The target was a DUF2188 domain-containing protein from Halomonas, possibly a single domain of it. Its binding site spanned a helix, the loop before it and neighbouring strands, mixing aromatic and other nonpolar side chains with charges of both signs.

Target sequence: MSKLPTEIRIRRANGDSYAASGGGQRATCSWSPMEAARRCADKLAGENKHRLERLEAQPGDSEAGVLYRFQVVPLGGEA

The starting design was a 91-residue minibinder: MRRLLRRMRRLKAELDRFVRENGLEDSGVELYFEQGELFIHEVKLLSDARLRRRFRRFEKRFTKRAKRLLRRYLGDSPEEFRRFREEWERQ

All structures and outcomes here were predicted by a model, and none was measured.

In the starting complex, the binder's strands placed E37 and F39 against target Y68 and its neighbours, while its second helix ran past target W31, E35, R38 and D42. Each mutant was built on the best design so far, the current lead, and compared with it.

## Mutant 1: R56D

Per the model, R56D probably lowered affinity sharply. In the binder's second helix, R56 had formed salt bridges with target E35 and D42 and rested against R38. Aspartate likely turned that attraction to the acids into repulsion, and the mutant could not be placed reliably on the target.

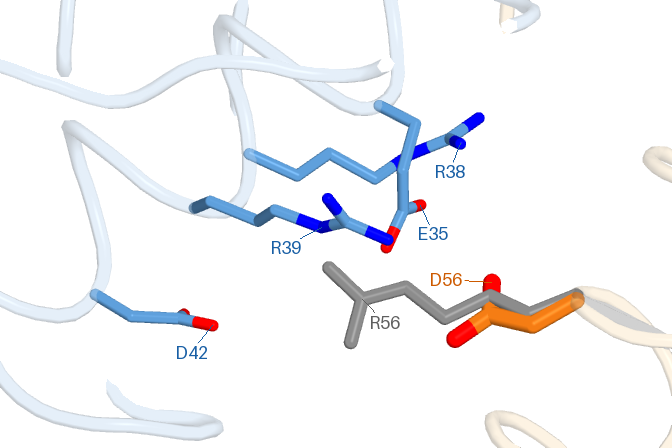
R56D laid onto the earlier pose, with the old side chain gray, the new one orange and target E35, R38, R39 and D42 blue. Each close-up shows one of several predicted models, with close polar atoms joined by dashes; the text goes by what most predictions agree on, which may be fewer bonds.

## Mutant 2: Q35D/K44R

With Q35D/K44R, predicted affinity held about level, and the lead was unchanged. Both loop positions were peripheral: residue 35 only grazed target Y68 before and after, and residue 44 had no lasting partner. Binder E37 lost its salt bridge to target R12 but gained contact with P33.

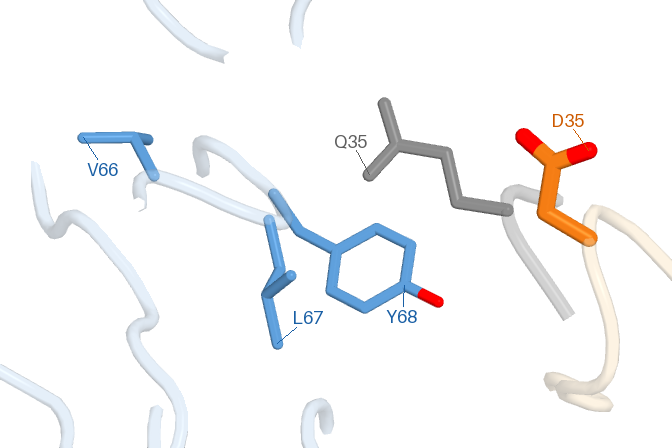
Q35D beside target V66, L67 and Y68.

## Mutant 3: V43I

Adding V43I to the binder was expected to make little difference to binding, and it was not kept. The loop valine had only brushed target R51, and the larger isoleucine found no steady contact, so its extra carbon apparently had little to offer.

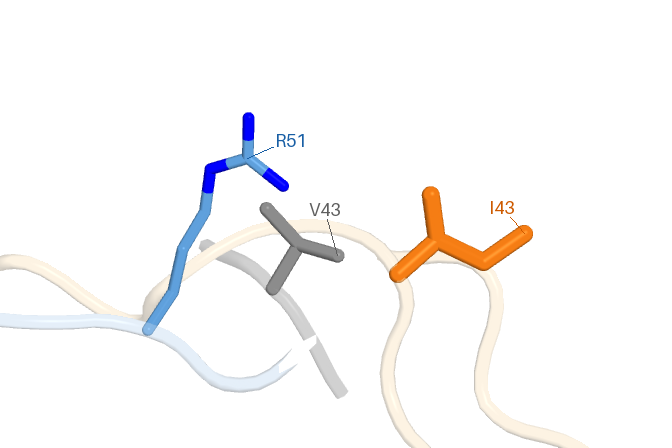
V43I near target R51.

## Mutant 4: E37Q

When E37Q was introduced, the modelled complex was about as tight as before, so the lead stood. On the binder's second strand, glutamine gave up the salt bridge to target R12 but kept the hydrogen bond to Y18 and the packing against Y18 and Y68. The charge therefore seemed dispensable.

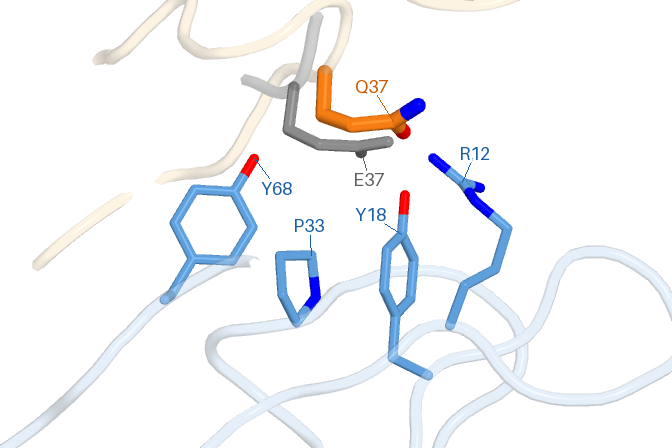
E37Q among target R12, Y18, P33 and Y68.

## Mutant 5: K67D

Versus the current lead, K67D was predicted to bind worse. From the second helix, K67 had hydrogen-bonded to target Y18 and the backbone of W31. Aspartate is much shorter and cannot donate such bonds, which may explain why no dependable pose emerged.

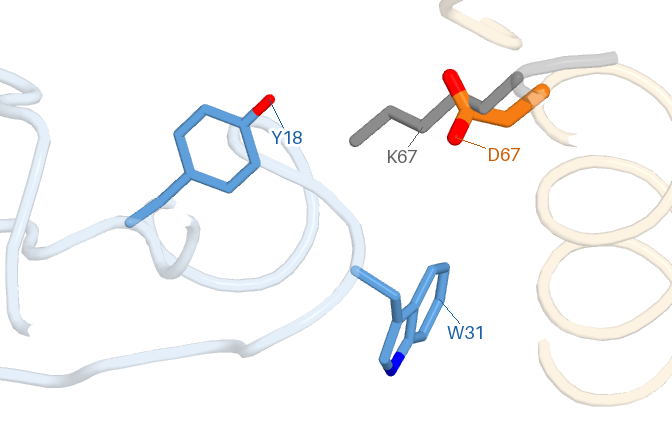
K67D with target Y18 and W31.

## Mutant 6: E37D

Once E37D was made, the computed interaction was strengthened, and this mutant became the current lead. Aspartate lost the salt bridge to target R12 but hydrogen-bonded to Y68 as well as Y18. The shorter side chain may have let the surfaces fit more closely: binder Q35 gained a hydrogen bond to the backbone of target L67, while binder H41 and L45 settled against target M34 and L75, respectively.

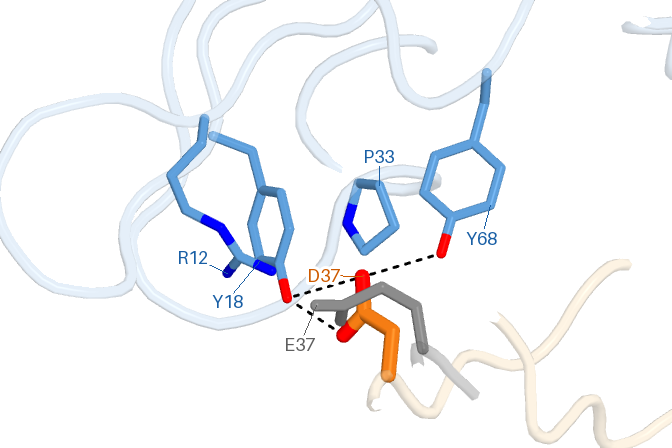
E37D among target R12, Y18, P33 and Y68.

## Mutant 7: D37I

According to the model, D37I probably lowered affinity. Isoleucine could not replace the hydrogen bonds to target Y18 and Y68, and it only skimmed W31, S32 and P33. The binder shifted, and its F39 came away from target P33 and Y68, suggesting that a polar residue 37 helped position the strand.

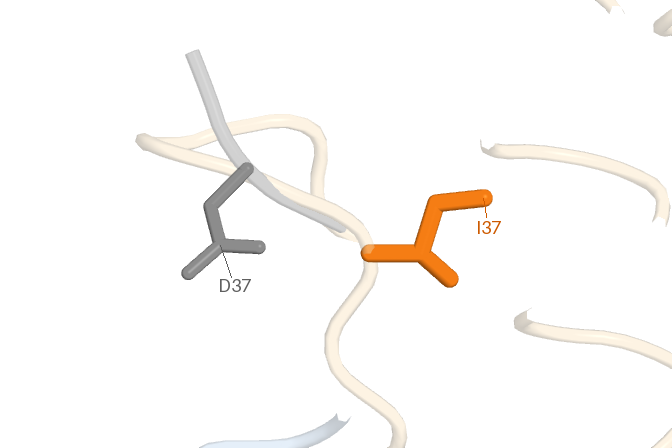
D37I, with the old binder laid onto the new pose.

## Mutant 8: K60M/K64L

After K60M/K64L, computed affinity held roughly steady, and the lead kept its lysines. Methionine and leucine lay against target W31 just as those helix residues had. Lysine's long hydrocarbon stem probably already supplied the nonpolar surface that the ring needed.

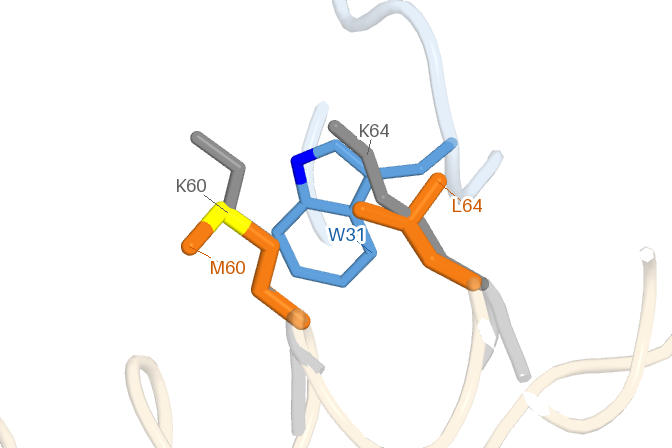
K60M/K64L against target W31.

## Mutant 9: D37Y

Adding D37Y was expected to make binding much weaker. Tyrosine packed against target P33 and Y68, but aspartate's hydrogen bonds disappeared and the pose moved. Binder Q35 and H41 also lost their bonds to the target backbone. The ring was probably too bulky for the earlier fit.

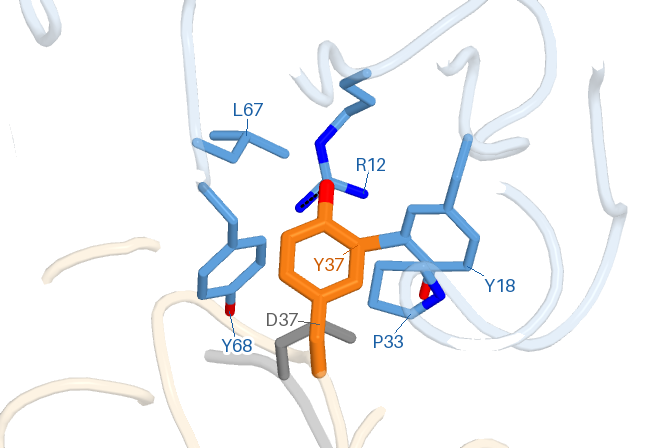
D37Y with target R12, Y18, P33, L67 and Y68.

## Mutant 10: F39Y

When F39Y was introduced, the predicted complex was tighter, and the replacement joined E37D in the current lead. This second-strand ring still covered target P33 and Y68, now also reached M34 and F70, and hydrogen-bonded to R54. Binder Y32 gained a hydrogen bond to that same arginine. Tyrosine seemed well suited to a nonpolar patch with a polar rim.

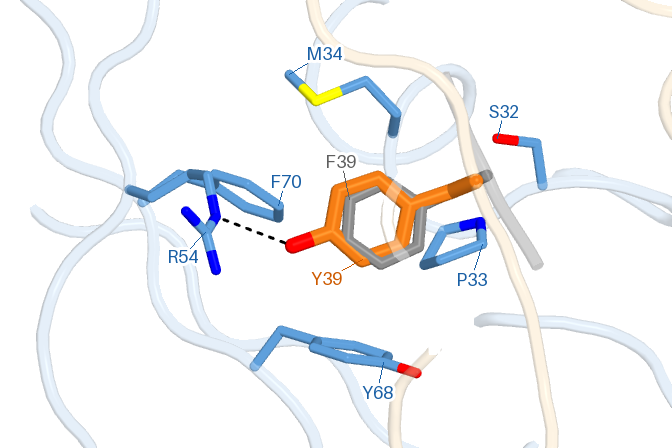
F39Y among target S32, P33, M34, R54, Y68 and F70.

## Mutant 11: E59Q

Against the current lead, E59Q bound far worse in the model. Glutamine preserved this helix position's packing on target W31 but lost the salt bridge to R38. Since the two side chains are nearly the same size, the negative charge was probably what mattered, even with the target's acidic E35 nearby.

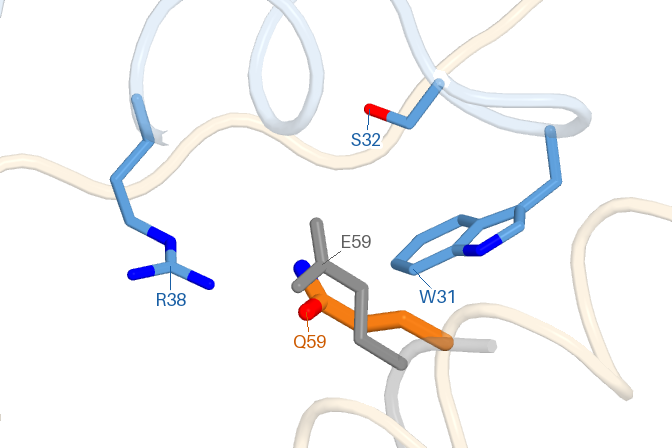
E59Q beside target W31, S32 and R38.

## Mutant 12: E59W

Once E59W was made, the predicted interaction was severely undermined. Glutamate had paired with target R38 while touching W31, whereas tryptophan yielded no trustworthy pose. Its bulk may have compounded the loss of charge.

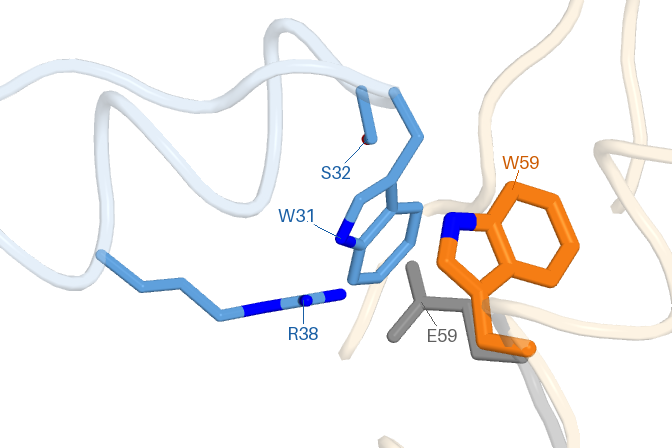
E59W laid onto the earlier pose, with target W31, S32 and R38.

## Mutant 13: Q35D

Per the model, Q35D alone probably reduced affinity. In this lead, binder Q35 leaned on target Y68, and aspartate lost that contact. The bond from binder Y32 to target R54 went too. The same replacement had been tolerated alongside K44R, perhaps because the loop was then hardly engaged.

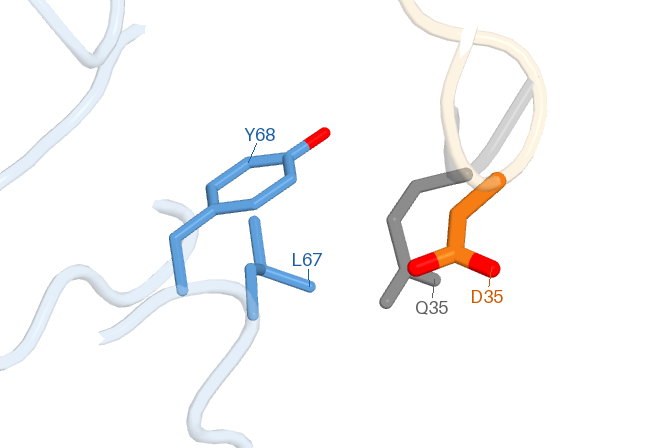
Q35D next to target L67 and Y68.

## Mutant 14: Y39F/H41P

As a result of Y39F/H41P, predicted affinity decreased steeply. Phenylalanine kept target P33 and Y68 but lost M34, F70 and the hydrogen bond to R54. Binder H41 had touched target M34 and R54 and bonded to the backbone of L52, while proline, a poor fit for most strands, made no stable contact. The first replacement undid an earlier gain, but proline's share of the damage was not isolated.

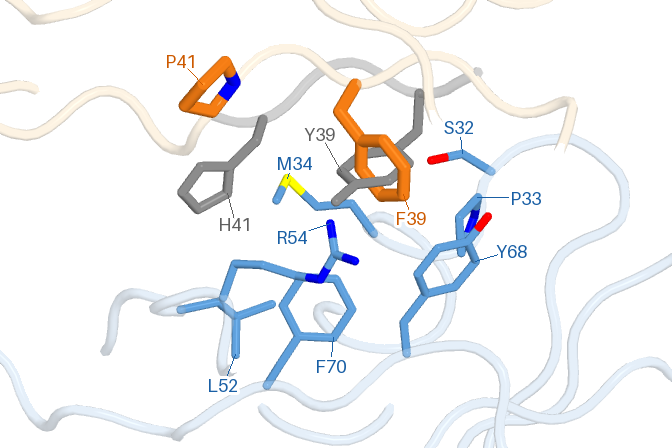
Y39F/H41P with target S32, P33, M34, L52, R54, Y68 and F70.

## Mutant 15: K64I/R71N

Adding K64I/R71N was expected to leave binding much the same, and neither replacement was carried forward. Isoleucine touched target W31 more lightly than lysine had, and binder residue 71 had no steady partner in either form. Both helix positions appeared tolerant.

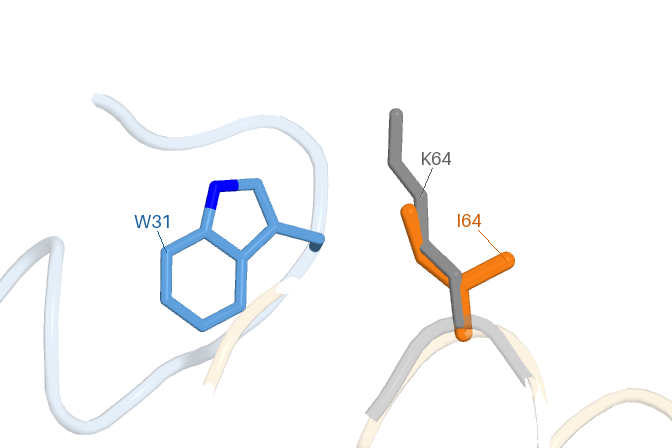
K64I near target W31.

## Mutant 16: I40A

When I40A was introduced, the modelled complex was weaker. The backbone of binder I40 had hydrogen-bonded to target R38, whereas alanine merely brushed M34. Binder E42 also lost its salt bridge to target R38. Alanine has the same backbone, so the larger side chain may have helped by holding the strand in position.

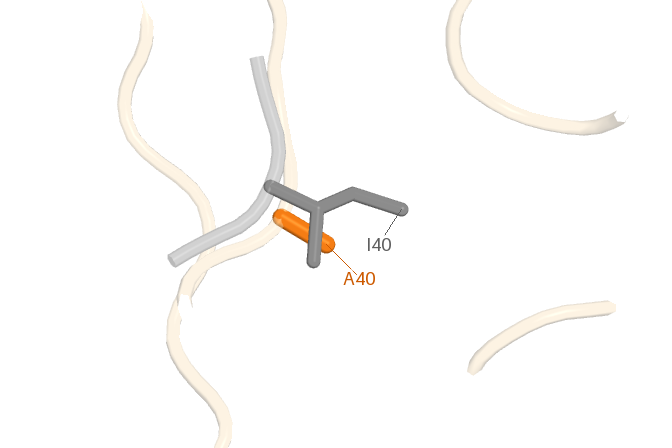
Close-up of I40A in the binder.

## Mutant 17: E59R/K60F

Versus the current lead, E59R/K60F was predicted to bind far worse. Both original residues had rested on target W31, and the mutant had no convincing pose. Arginine put a positive charge where glutamate had paired with target R38, a likely cause given E59Q, although the effect of K60F could not be separated.

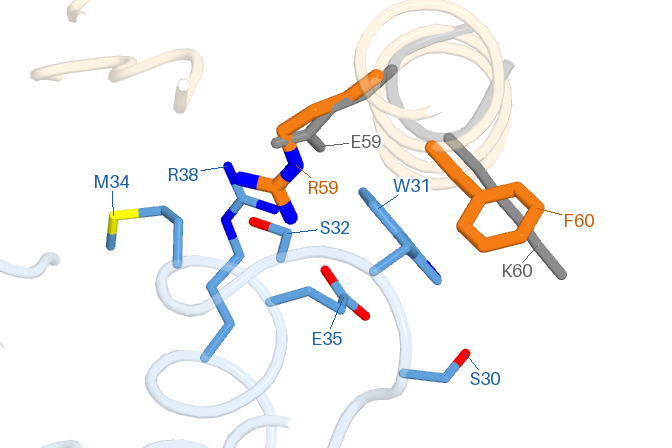
E59R/K60F laid onto the earlier pose, with target S30, W31, S32, M34, E35 and R38.

## Mutant 18: L46I/E59D

Once L46I/E59D was made, the computed interaction was strengthened, and both replacements entered the current lead. Aspartate kept the salt bridge to target R38 and the contact with W31, while loop residue 46 went from no steady contact to grazing target N48. Binder R56 gained a salt bridge to target D42 and now lay near the positive charge of R39 instead of R38. A shorter acid may have eased this charged cluster into place, but neither replacement was tested alone.

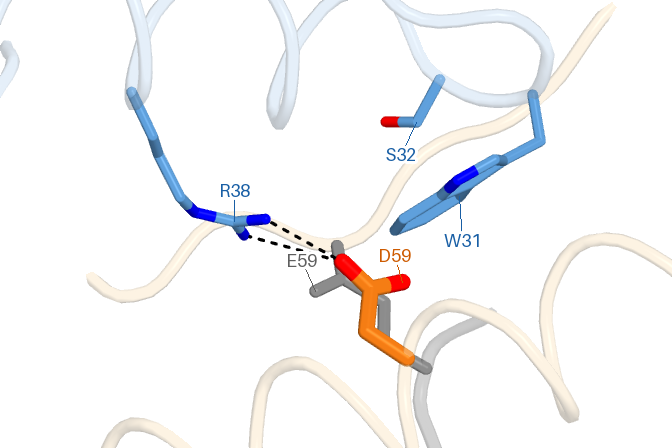
E59D beside target W31, S32 and R38.

## Mutant 19: Y39L/D59F

Per the model, Y39L/D59F probably lowered affinity greatly. Leucine retained target P33 and Y68 but lost M34 and the hydrogen bond to R54. Phenylalanine lay against target W31 and S32 with no charge to offer R38. Either loss could have contributed.

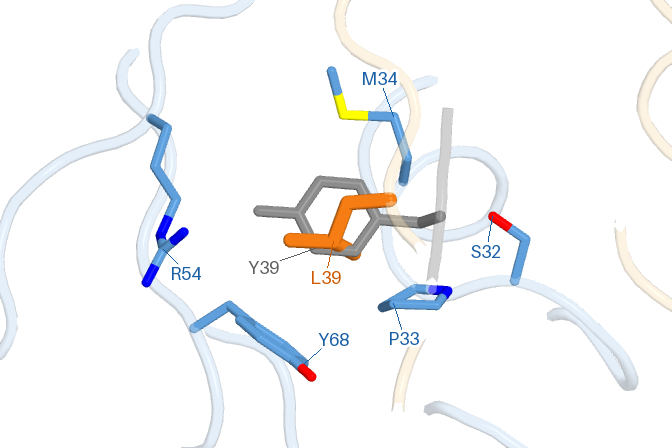
Y39L among target S32, P33, M34, R54 and Y68.

## The best design and what the target wanted

The best design was mutant 18, which carried E37D/F39Y/L46I/E59D and was predicted to bind far better than the start, with a confidently modelled interface.

Final sequence: MRRLLRRMRRLKAELDRFVRENGLEDSGVELYFEQGDLYIHEVKLISDARLRRRFRRFDKRFTKRAKRLLRRYLGDSPEEFRRFREEWERQ

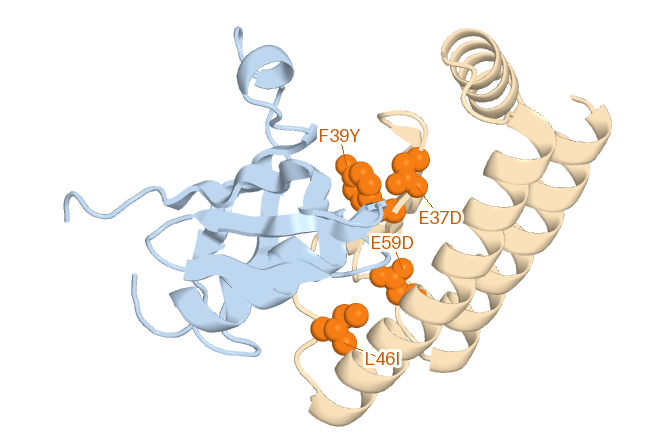
The whole final complex, with the target pale blue, the binder pale orange and side chains that differ from the start as orange spheres.

Along the binder's second strand, the predictions favored a short hydrogen-bonding residue at 37, facing target Y18, and tyrosine at 39, covering target P33, M34 and Y68 while bonding to R54. They also favored keeping binder Q35 against target Y68 and binder I40 near target R38. Binder H41 made close contacts, though it was never changed alone.

Along the second helix, they favored complementary charges: arginine at 56 for target E35 and D42, and an acid at 59 for target R38. Lysine at 67 supplied hydrogen bonds to target Y18 and the W31 backbone. Binder positions 60 and 64 tolerated aliphatic side chains against target W31 without gaining from them.

The changes to avoid, by these predictions, were reversing the charge at binder 56 or 67, removing the acid at 59, putting isoleucine or a bulky ring at 37, and trimming 40 to alanine. Nonpolar packing did not make up for losing the hydrogen bonds at 37 or the salt bridge at 59.